The site on this target, a virion structural protein, poses a mixed chemical problem. Its strands carry greasy alanine and isoleucine side chains along with backbone groups that can form hydrogen bonds, while the adjoining loops add tyrosines, threonines and a glutamate. A nanobody has to cover the nonpolar surface without leaving buried polar groups unpaired.

Target sequence: MKMGYGYEYPAAIIITDTSAHTGRFGKVHCLTDAEATFVAENITENGSATINGITMKASSEVCGVITSITLASGQVIAYFL

Starting nanobody: QVQLVETGGGLVQAGGSLRLSCAASGRDFKFYTMAWFRQAPGTEREFVALIDIFDGIRYADSVKGRFVISRDNDKNMAYLQMNSLKSEDTAIYYCGAGQLYRRDGSRSESEYKYWGQGTQVTVSS

The two are predicted to dock like this:
Amino acid sequence: MKMGYGYEYPAAIIITDTSAHTGRFGKVHCLTDAEATFVAENITENGSATINGITMKASSEVCGVITSITLASGQVIAYFL
Amino acid sequence: QVQLVETGGGLVQAGGSLRLSCAASGRDFKFYTMAWFRQAPGTEREFVALIDIFDGIRYADSVKGRFVISRDNDKNMAYLQMNSLKSEDTAIYYCGAGQLYRRDGSRSESEYKYWGQGTQVTVSS
């Protein structure tokens, strides 16, 4: 996947609950302040692809190859690759 | 869970106007794409209009310039102002809510998870 200026995401899911949402996402945009756990490809710190408990401000974005999102709080929009 | 209730349908003469309302209950209304679809007898539901969570608006070509969709997130309401009504506009009108976002608009009924029971609009000549 390429990242950079002009990258386009034609579709997304809006996540408002606390269930795990699996898929293949390239960008997560916070609609409100949010706390989330992510699973992402190509992360090998301590052998874990899981990124626990990240606190994010409204309007912040996380880019990468994200395969699972679970919110503890807040609402986000997650764009499909 | 979101529950949707449409009101405002009825009988109107061609050239007239109606305003449909969709009252939503349940979870945060402002995070749903809201849409109106309609269904005449013997047909599938047809897309009419949508308003997404960023206030992006799309219309079916058949209603552009005559219908206006809007929403009021403080009141959990979506609206369809229907002007210059034609006999072809006769249908049951349904309000839909969904969490799928598409940049070109979510025009398929399968992209909406929650639906109201519908309100009849009848346009007489």

Nothing here is measured in a lab: the structures are predicted, and every effect is judged by a computed score for the interface. Numbering is sequential along each chain, not by an antibody scheme. Substitutions are always in the binder, and each design is built on and compared with the incumbent, the best design so far.

At the start, the binder's CDR3 loop runs alongside the target, with binder R103, Y101 and Q99 forming backbone hydrogen bonds to target P10, A12 and I14, respectively. Binder F31 in CDR1, and I53 and F54 in CDR2, gather around target L31.

## Design 1

With Q99K+R102L+K113Q, all in CDR3, predicted binding is much weaker. In the incumbent, Q99 hydrogen-bonds to target I14 and T16, R102 grazes target P10 and A11, and K113 has no lasting partner. The variant cannot be placed reliably. Lysine may be a poor replacement for glutamine's neutral amide, but the three changes cannot be separated.

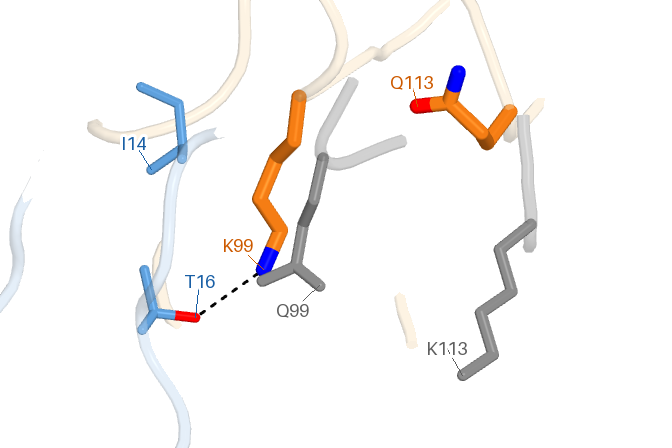
Q99K and K113Q with target I14 and T16, showing old side chains in gray, new ones in orange and target residues in blue. Dashes in these pictures mark polar contacts in a single prediction; only those that persist from model to model count as bonds in the text.

## Design 2

I53V+F54R+Q99M is strongly disfavored by the calculation. In CDR2, I53 rests against target I14 and L31, and F54 against target L31 and I77. Valine shortens the first, arginine brings charge to a greasy patch, and methionine removes the amide that Q99 offers target T16. Any of these could explain why no convincing bound structure emerges.

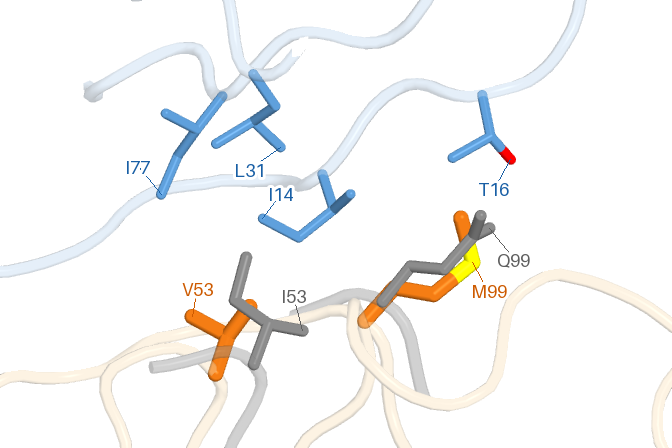
Q99M and I53V with target I14, T16, L31 and I77.

## Design 3

R27H+F31V+Y101I leaves predicted binding essentially unchanged. In CDR1, H27 loses the arginine's hydrogen bond to the target T16 backbone, and V31 trades target T16, L31 and Q75 for I14. In CDR3, I101 keeps the backbone bond to target A12, but its side chain meets I14 instead of A12, I77 and Y79.

Elsewhere, binder D52 and F54 gain contacts with target Y7, while binder R103 loses its salt bridge to target E8. Gains and losses may cancel, and the starting design remains the incumbent.

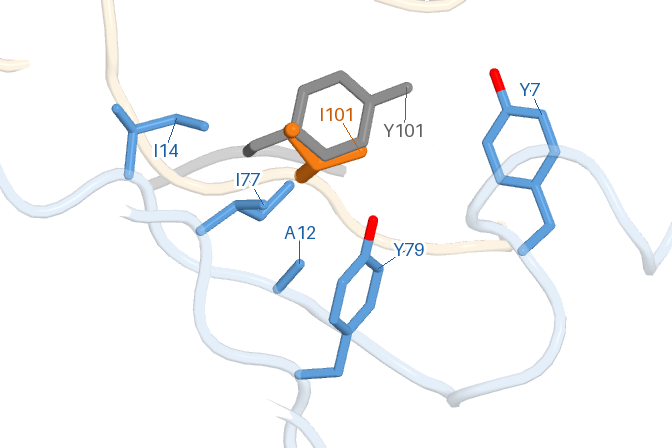
Y101I with target Y7, A12, I14, I77 and Y79.

## Design 4

With R102L alone, predicted affinity falls. This CDR3 arginine only brushes target P10 and A11, yet the leucine variant has no dependable bound pose. Such light contact does not explain the loss. The result suggests that R102L contributes to the drop in design 1, though it does not clear the other two substitutions.

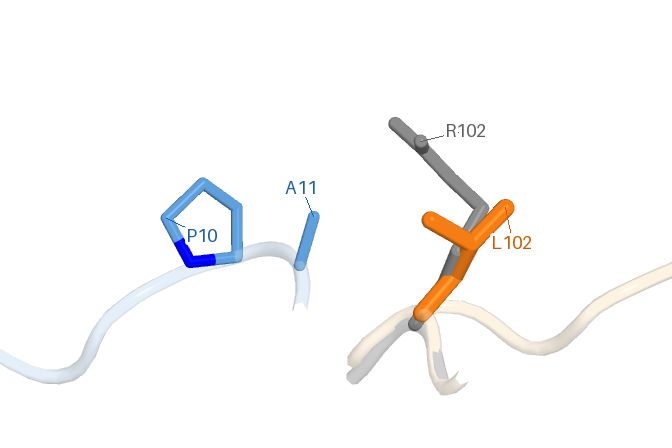
R102L beside target P10 and A11.

## Design 5

Y32R, in CDR1, is inferior by the score. The tyrosine makes only glancing contact with target T16, and with arginine the binder's position becomes uncertain. The ring may help shape the binder's own loops, although the interface contacts cannot establish that.

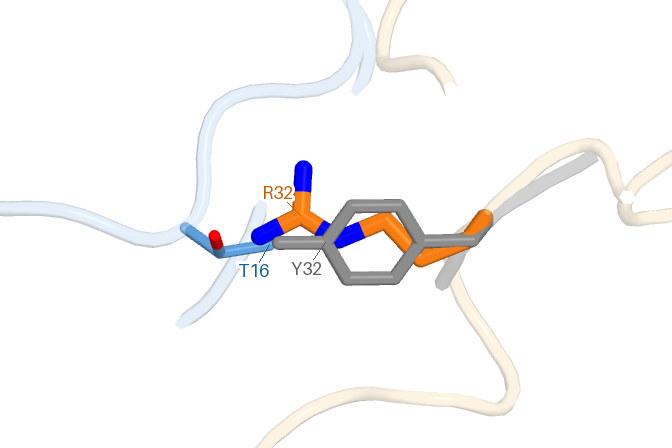
Y32R near target T16.

## Design 6

For R27S+D28T+F54L+L100Y, predicted binding is sharply reduced. The substitutions remove the CDR1 arginine that bonds to the target T16 backbone, alter its neighbor near target Q75, and take the CDR2 ring away from target L31 and I77. They also put a bulky tyrosine in CDR3 where leucine skims target A12 and F80. With no trustworthy pose, the cost cannot be apportioned.

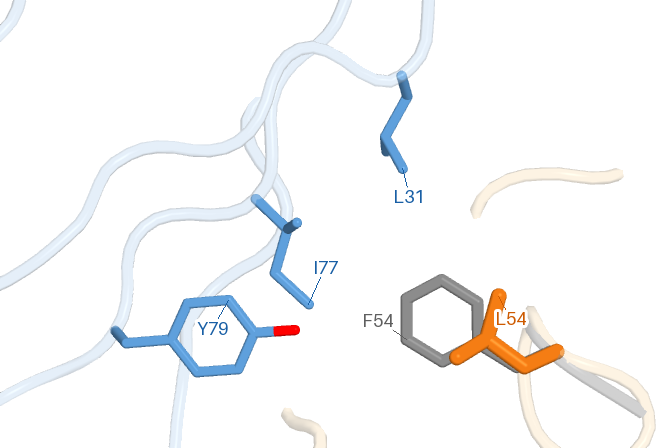
F54L with target L31, I77 and Y79, the variant being laid onto the earlier design's pose.

## Design 7

Predicted affinity falls steeply with Y32L+F54D+Y101R+R103M, and no well-defined complex results. Besides losing the Y32 ring, the binder gains charges where F54 and Y101 lie against target I77. Methionine at 103 also cannot reproduce arginine's salt bridge to target E8 or its hydrogen bond to the target Y9 backbone. Burying charge while removing polar partnerships is plausibly costly.

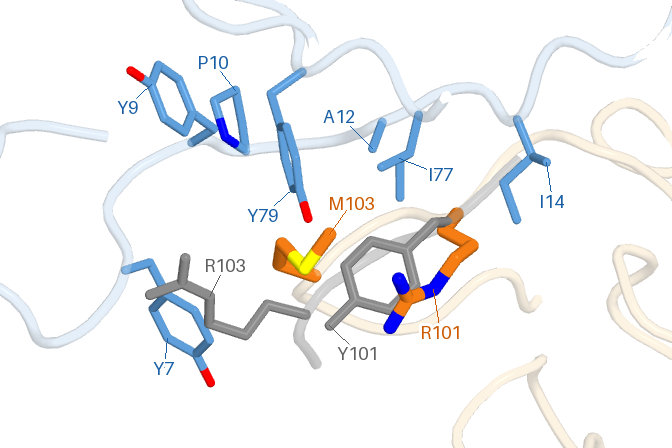
R103M and Y101R with target Y7, Y9, P10, A12, I14, I77 and Y79.

## Design 8

L100I, in CDR3, makes predicted binding stronger. Leucine only skims target A12 and F80, whereas isoleucine settles against target I13, and neighboring R102 now leans on target A11. Isoleucine branches close to the backbone and favors extended conformations, which may suit a segment paired with a target strand. Credit belongs to this one substitution, and the design becomes the incumbent.

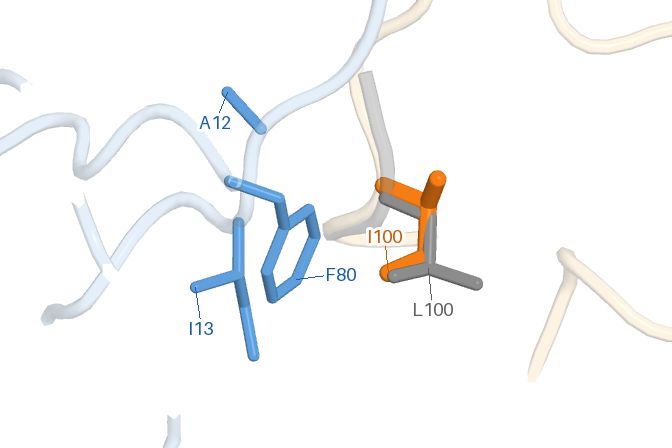
L100I with target A12, I13 and F80.

## Design 9

F31L+F54W+Q99H+Y101R is far inferior by the score. It shrinks one ring beside target L31 and enlarges another, replaces the glutamine bonded to target T16, and puts arginine where tyrosine covers target A12, I77 and Y79. The variant has no reliable placement. Y101R also appears in design 7, making charge there suspect, though neither design isolates it.

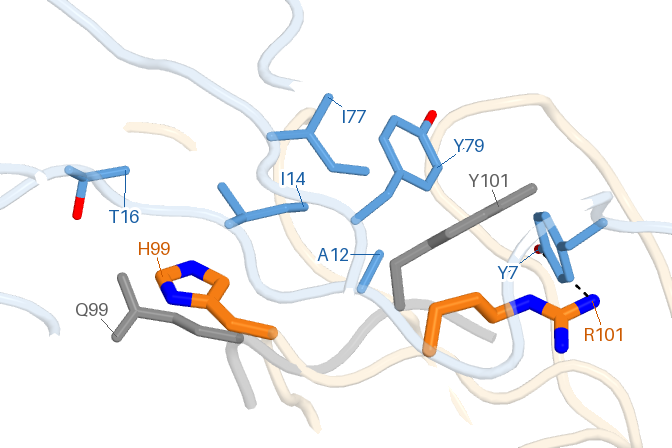
Y101R and Q99H with target Y7, A12, I14, T16, I77 and Y79.

## Design 10

With R102Y, predicted binding is much weaker. The incumbent's arginine lies against target A11, while the tyrosine variant yields no credible pose. Both leucine and tyrosine have now been disfavored at this CDR3 position, and the modest contact there does not account for such sensitivity.

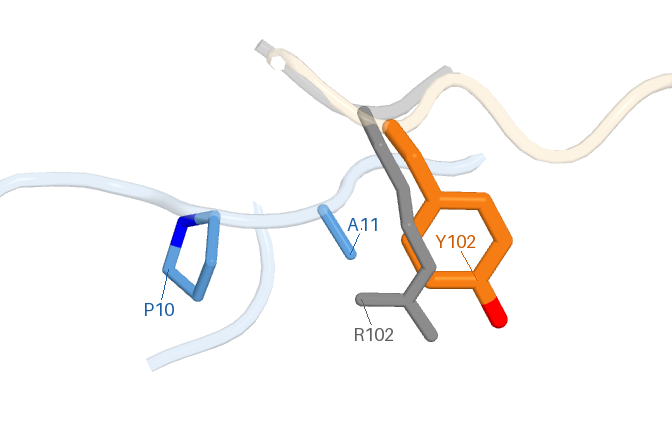
R102Y beside target P10 and A11.

## Design 11

D28L+I57T+Y101L+E111D is favored by the calculation. In CDR1, residue 28 shifts from target T16 to Q75. In CDR3, L101 retains the backbone bond to target A12, and its side chain moves from A12, I77 and Y79 to I14. Position 57 in CDR2 and position 111 in CDR3 have no steady contact before or after.

Binder Q99 adds packing against target I14 and R103 bonds to the target Y7 backbone, while R102 loosens from target A11. Better coverage of I14 is a plausible reason for the gain, but no substitution is isolated. All four carry forward in the new incumbent.

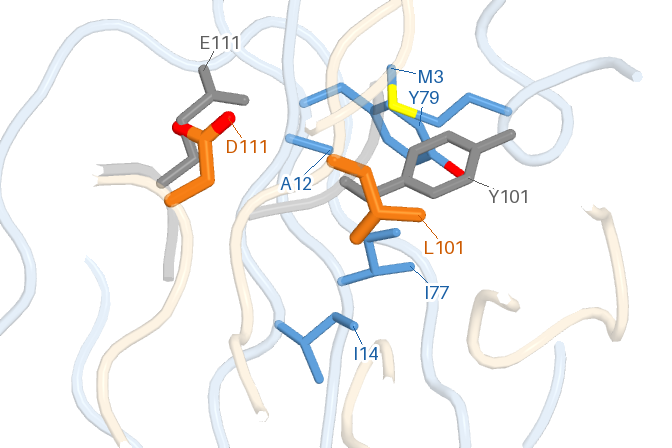
Y101L and E111D with target M3, A12, I14, I77 and Y79.

## Design 12

Y32L+R58K+I100A+L101I greatly reduces predicted binding, leaving the pose unresolved. Alanine removes most of the side chain near target A12 and I13, and isoleucine reshapes the one against target I14. Y32 only grazes the target, and R58 in CDR2 has no regular partner. Since isoleucine at 101 is tolerated within design 3, I100A and Y32L are the likelier suspects.

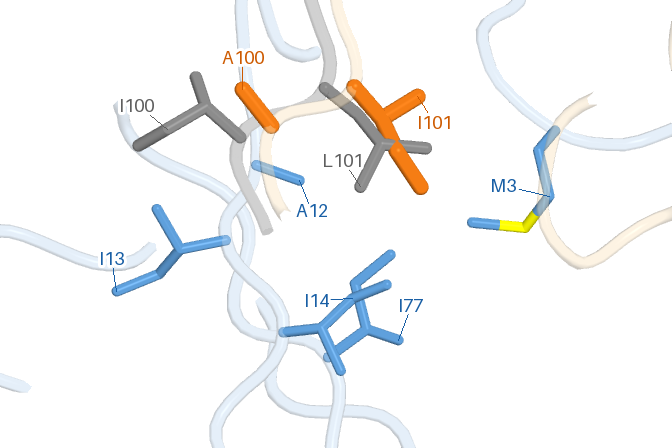
L101I and I100A with target M3, A12, I13, I14 and I77.

## Design 13

With D55N+S106P+S108P, predicted binding is about the same. Position 55 in CDR2 and positions 106 and 108 in CDR3 make no persistent target contact in either form. Removing a charge and adding prolines here seems tolerated, but the incumbent stays.

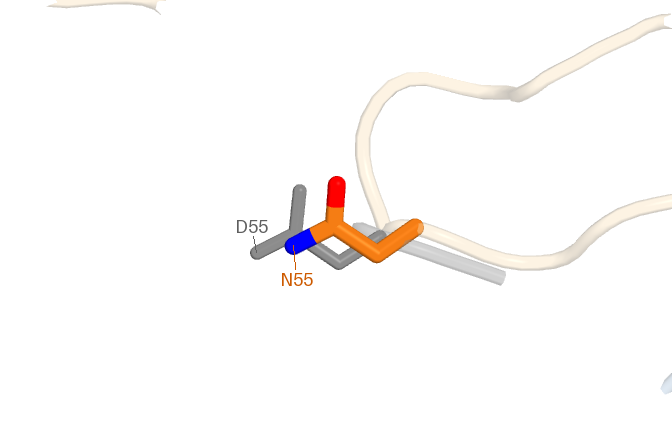
D55N, with no target residue close enough to be drawn.

## Design 14

Predicted affinity rises with R102W+R107P+S108P, all in CDR3. Tryptophan brushes target P10 and A11 just as arginine does, and positions 107 and 108 remain out of contact. The new contact is between binder R103 and target Y9.

Prolines restrict the backbone and might steady the loop, although the pair in design 13 brings no gain. Nor can tryptophan be credited by itself, particularly given the result for tyrosine. The contacts leave the cause unclear, and all three substitutions enter the incumbent.

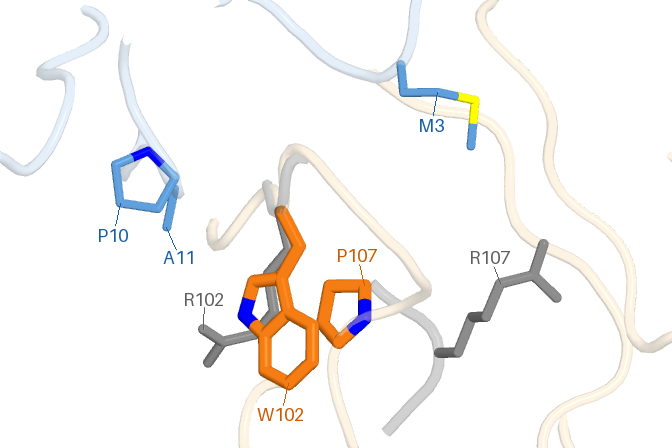
R102W and R107P with target M3, P10 and A11.

## Design 15

F54L is disfavored by the calculation. In the incumbent, this CDR2 phenylalanine spans target Y5, L31 and I77. Leucine gives those up and meets target M3, and added contact between binder L101 and target A12 does not compensate. Both side chains are hydrophobic, so the ring's reach and shape probably matter.

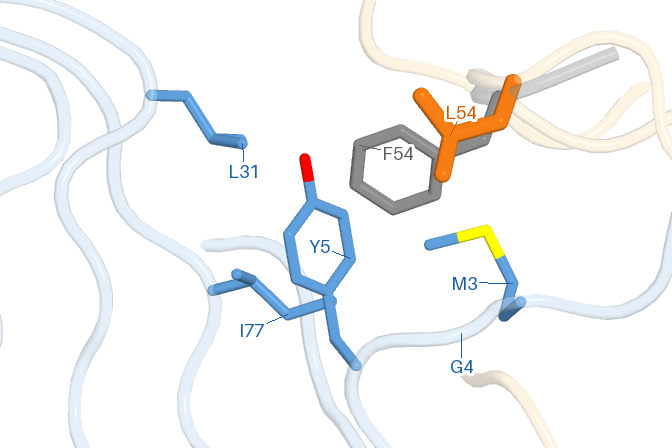
F54L with target M3, G4, Y5, L31 and I77.

## Design 16

With L28D+Q99N+L101Y, predicted binding is far weaker. The shorter N99 keeps its backbone bond and packing with target I14 but loses the hydrogen bond to T16. Y101 returns to target A12, I77 and Y79, abandoning Y5 and I14, and D28 rests on target T16. Binder W102 gains contact with target A11, while R103 loses target Y9.

The missing T16 bond may matter, but two reversions from design 11 accompany it and could share the cost.

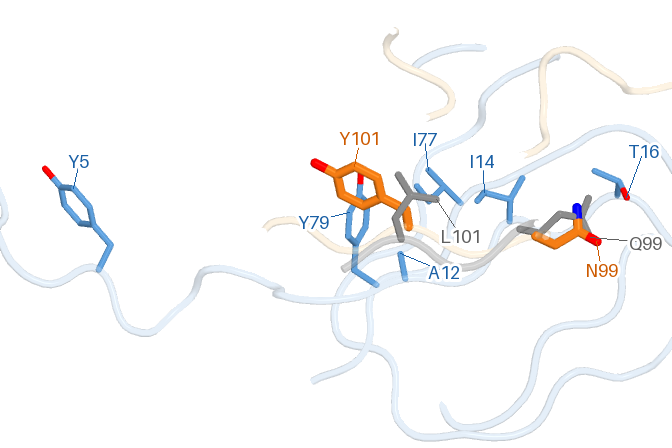
L101Y and Q99N with target Y5, A12, I14, T16, I77 and Y79.

## What the predictions favor

The overall best is design 14, which carries D28L+I57T+L100I+Y101L+R102W+R107P+S108P+E111D. Its predicted binding is much stronger than that of the start, although confidence in the modelled interface is only moderate.

Final nanobody: QVQLVETGGGLVQAGGSLRLSCAASGRLFKFYTMAWFRQAPGTEREFVALIDIFDGTRYADSVKGRFVISRDNDKNMAYLQMNSLKSEDTAIYYCGAGQILWRDGSPPESDYKYWGQGTQVTVSS

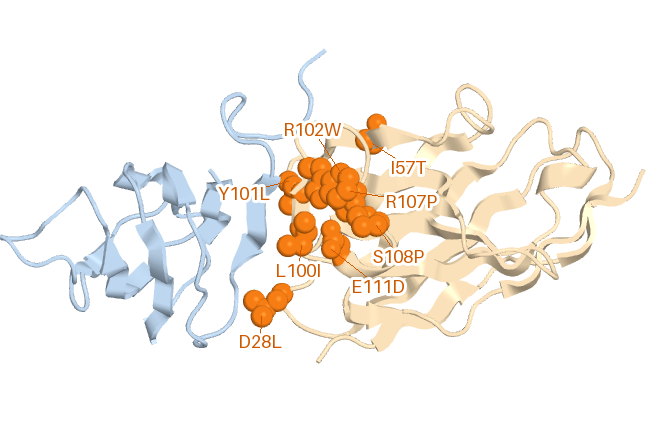
The final complex, with the target in pale blue, the binder in pale orange and side chains that differ from the start as orange spheres.

The predictions favor a CDR3 that pairs its backbone with target P10, A12 and I14. Along it, they favor glutamine at binder position 99 to reach target T16, isoleucine at 100 beside target I13, leucine at 101 against target Y5 and I14, and arginine at 103 along target Y7, Y9 and P10. Of these, only the isoleucine is tested alone.

They also favor hydrophobic cover for target L31 from binder F31, I53 and F54, with the best evidence for the ring at 54. Binder D52 adds a hydrogen bond to target Y5.

The calculations argue against leucine at binder position 54, arginine at 32, and leucine or tyrosine at 102, where tryptophan is favored only alongside the two prolines. Less directly, they discourage replacing Q99, trimming position 100 to alanine, or placing charge at 54 or 101, where the target offers mostly nonpolar surface.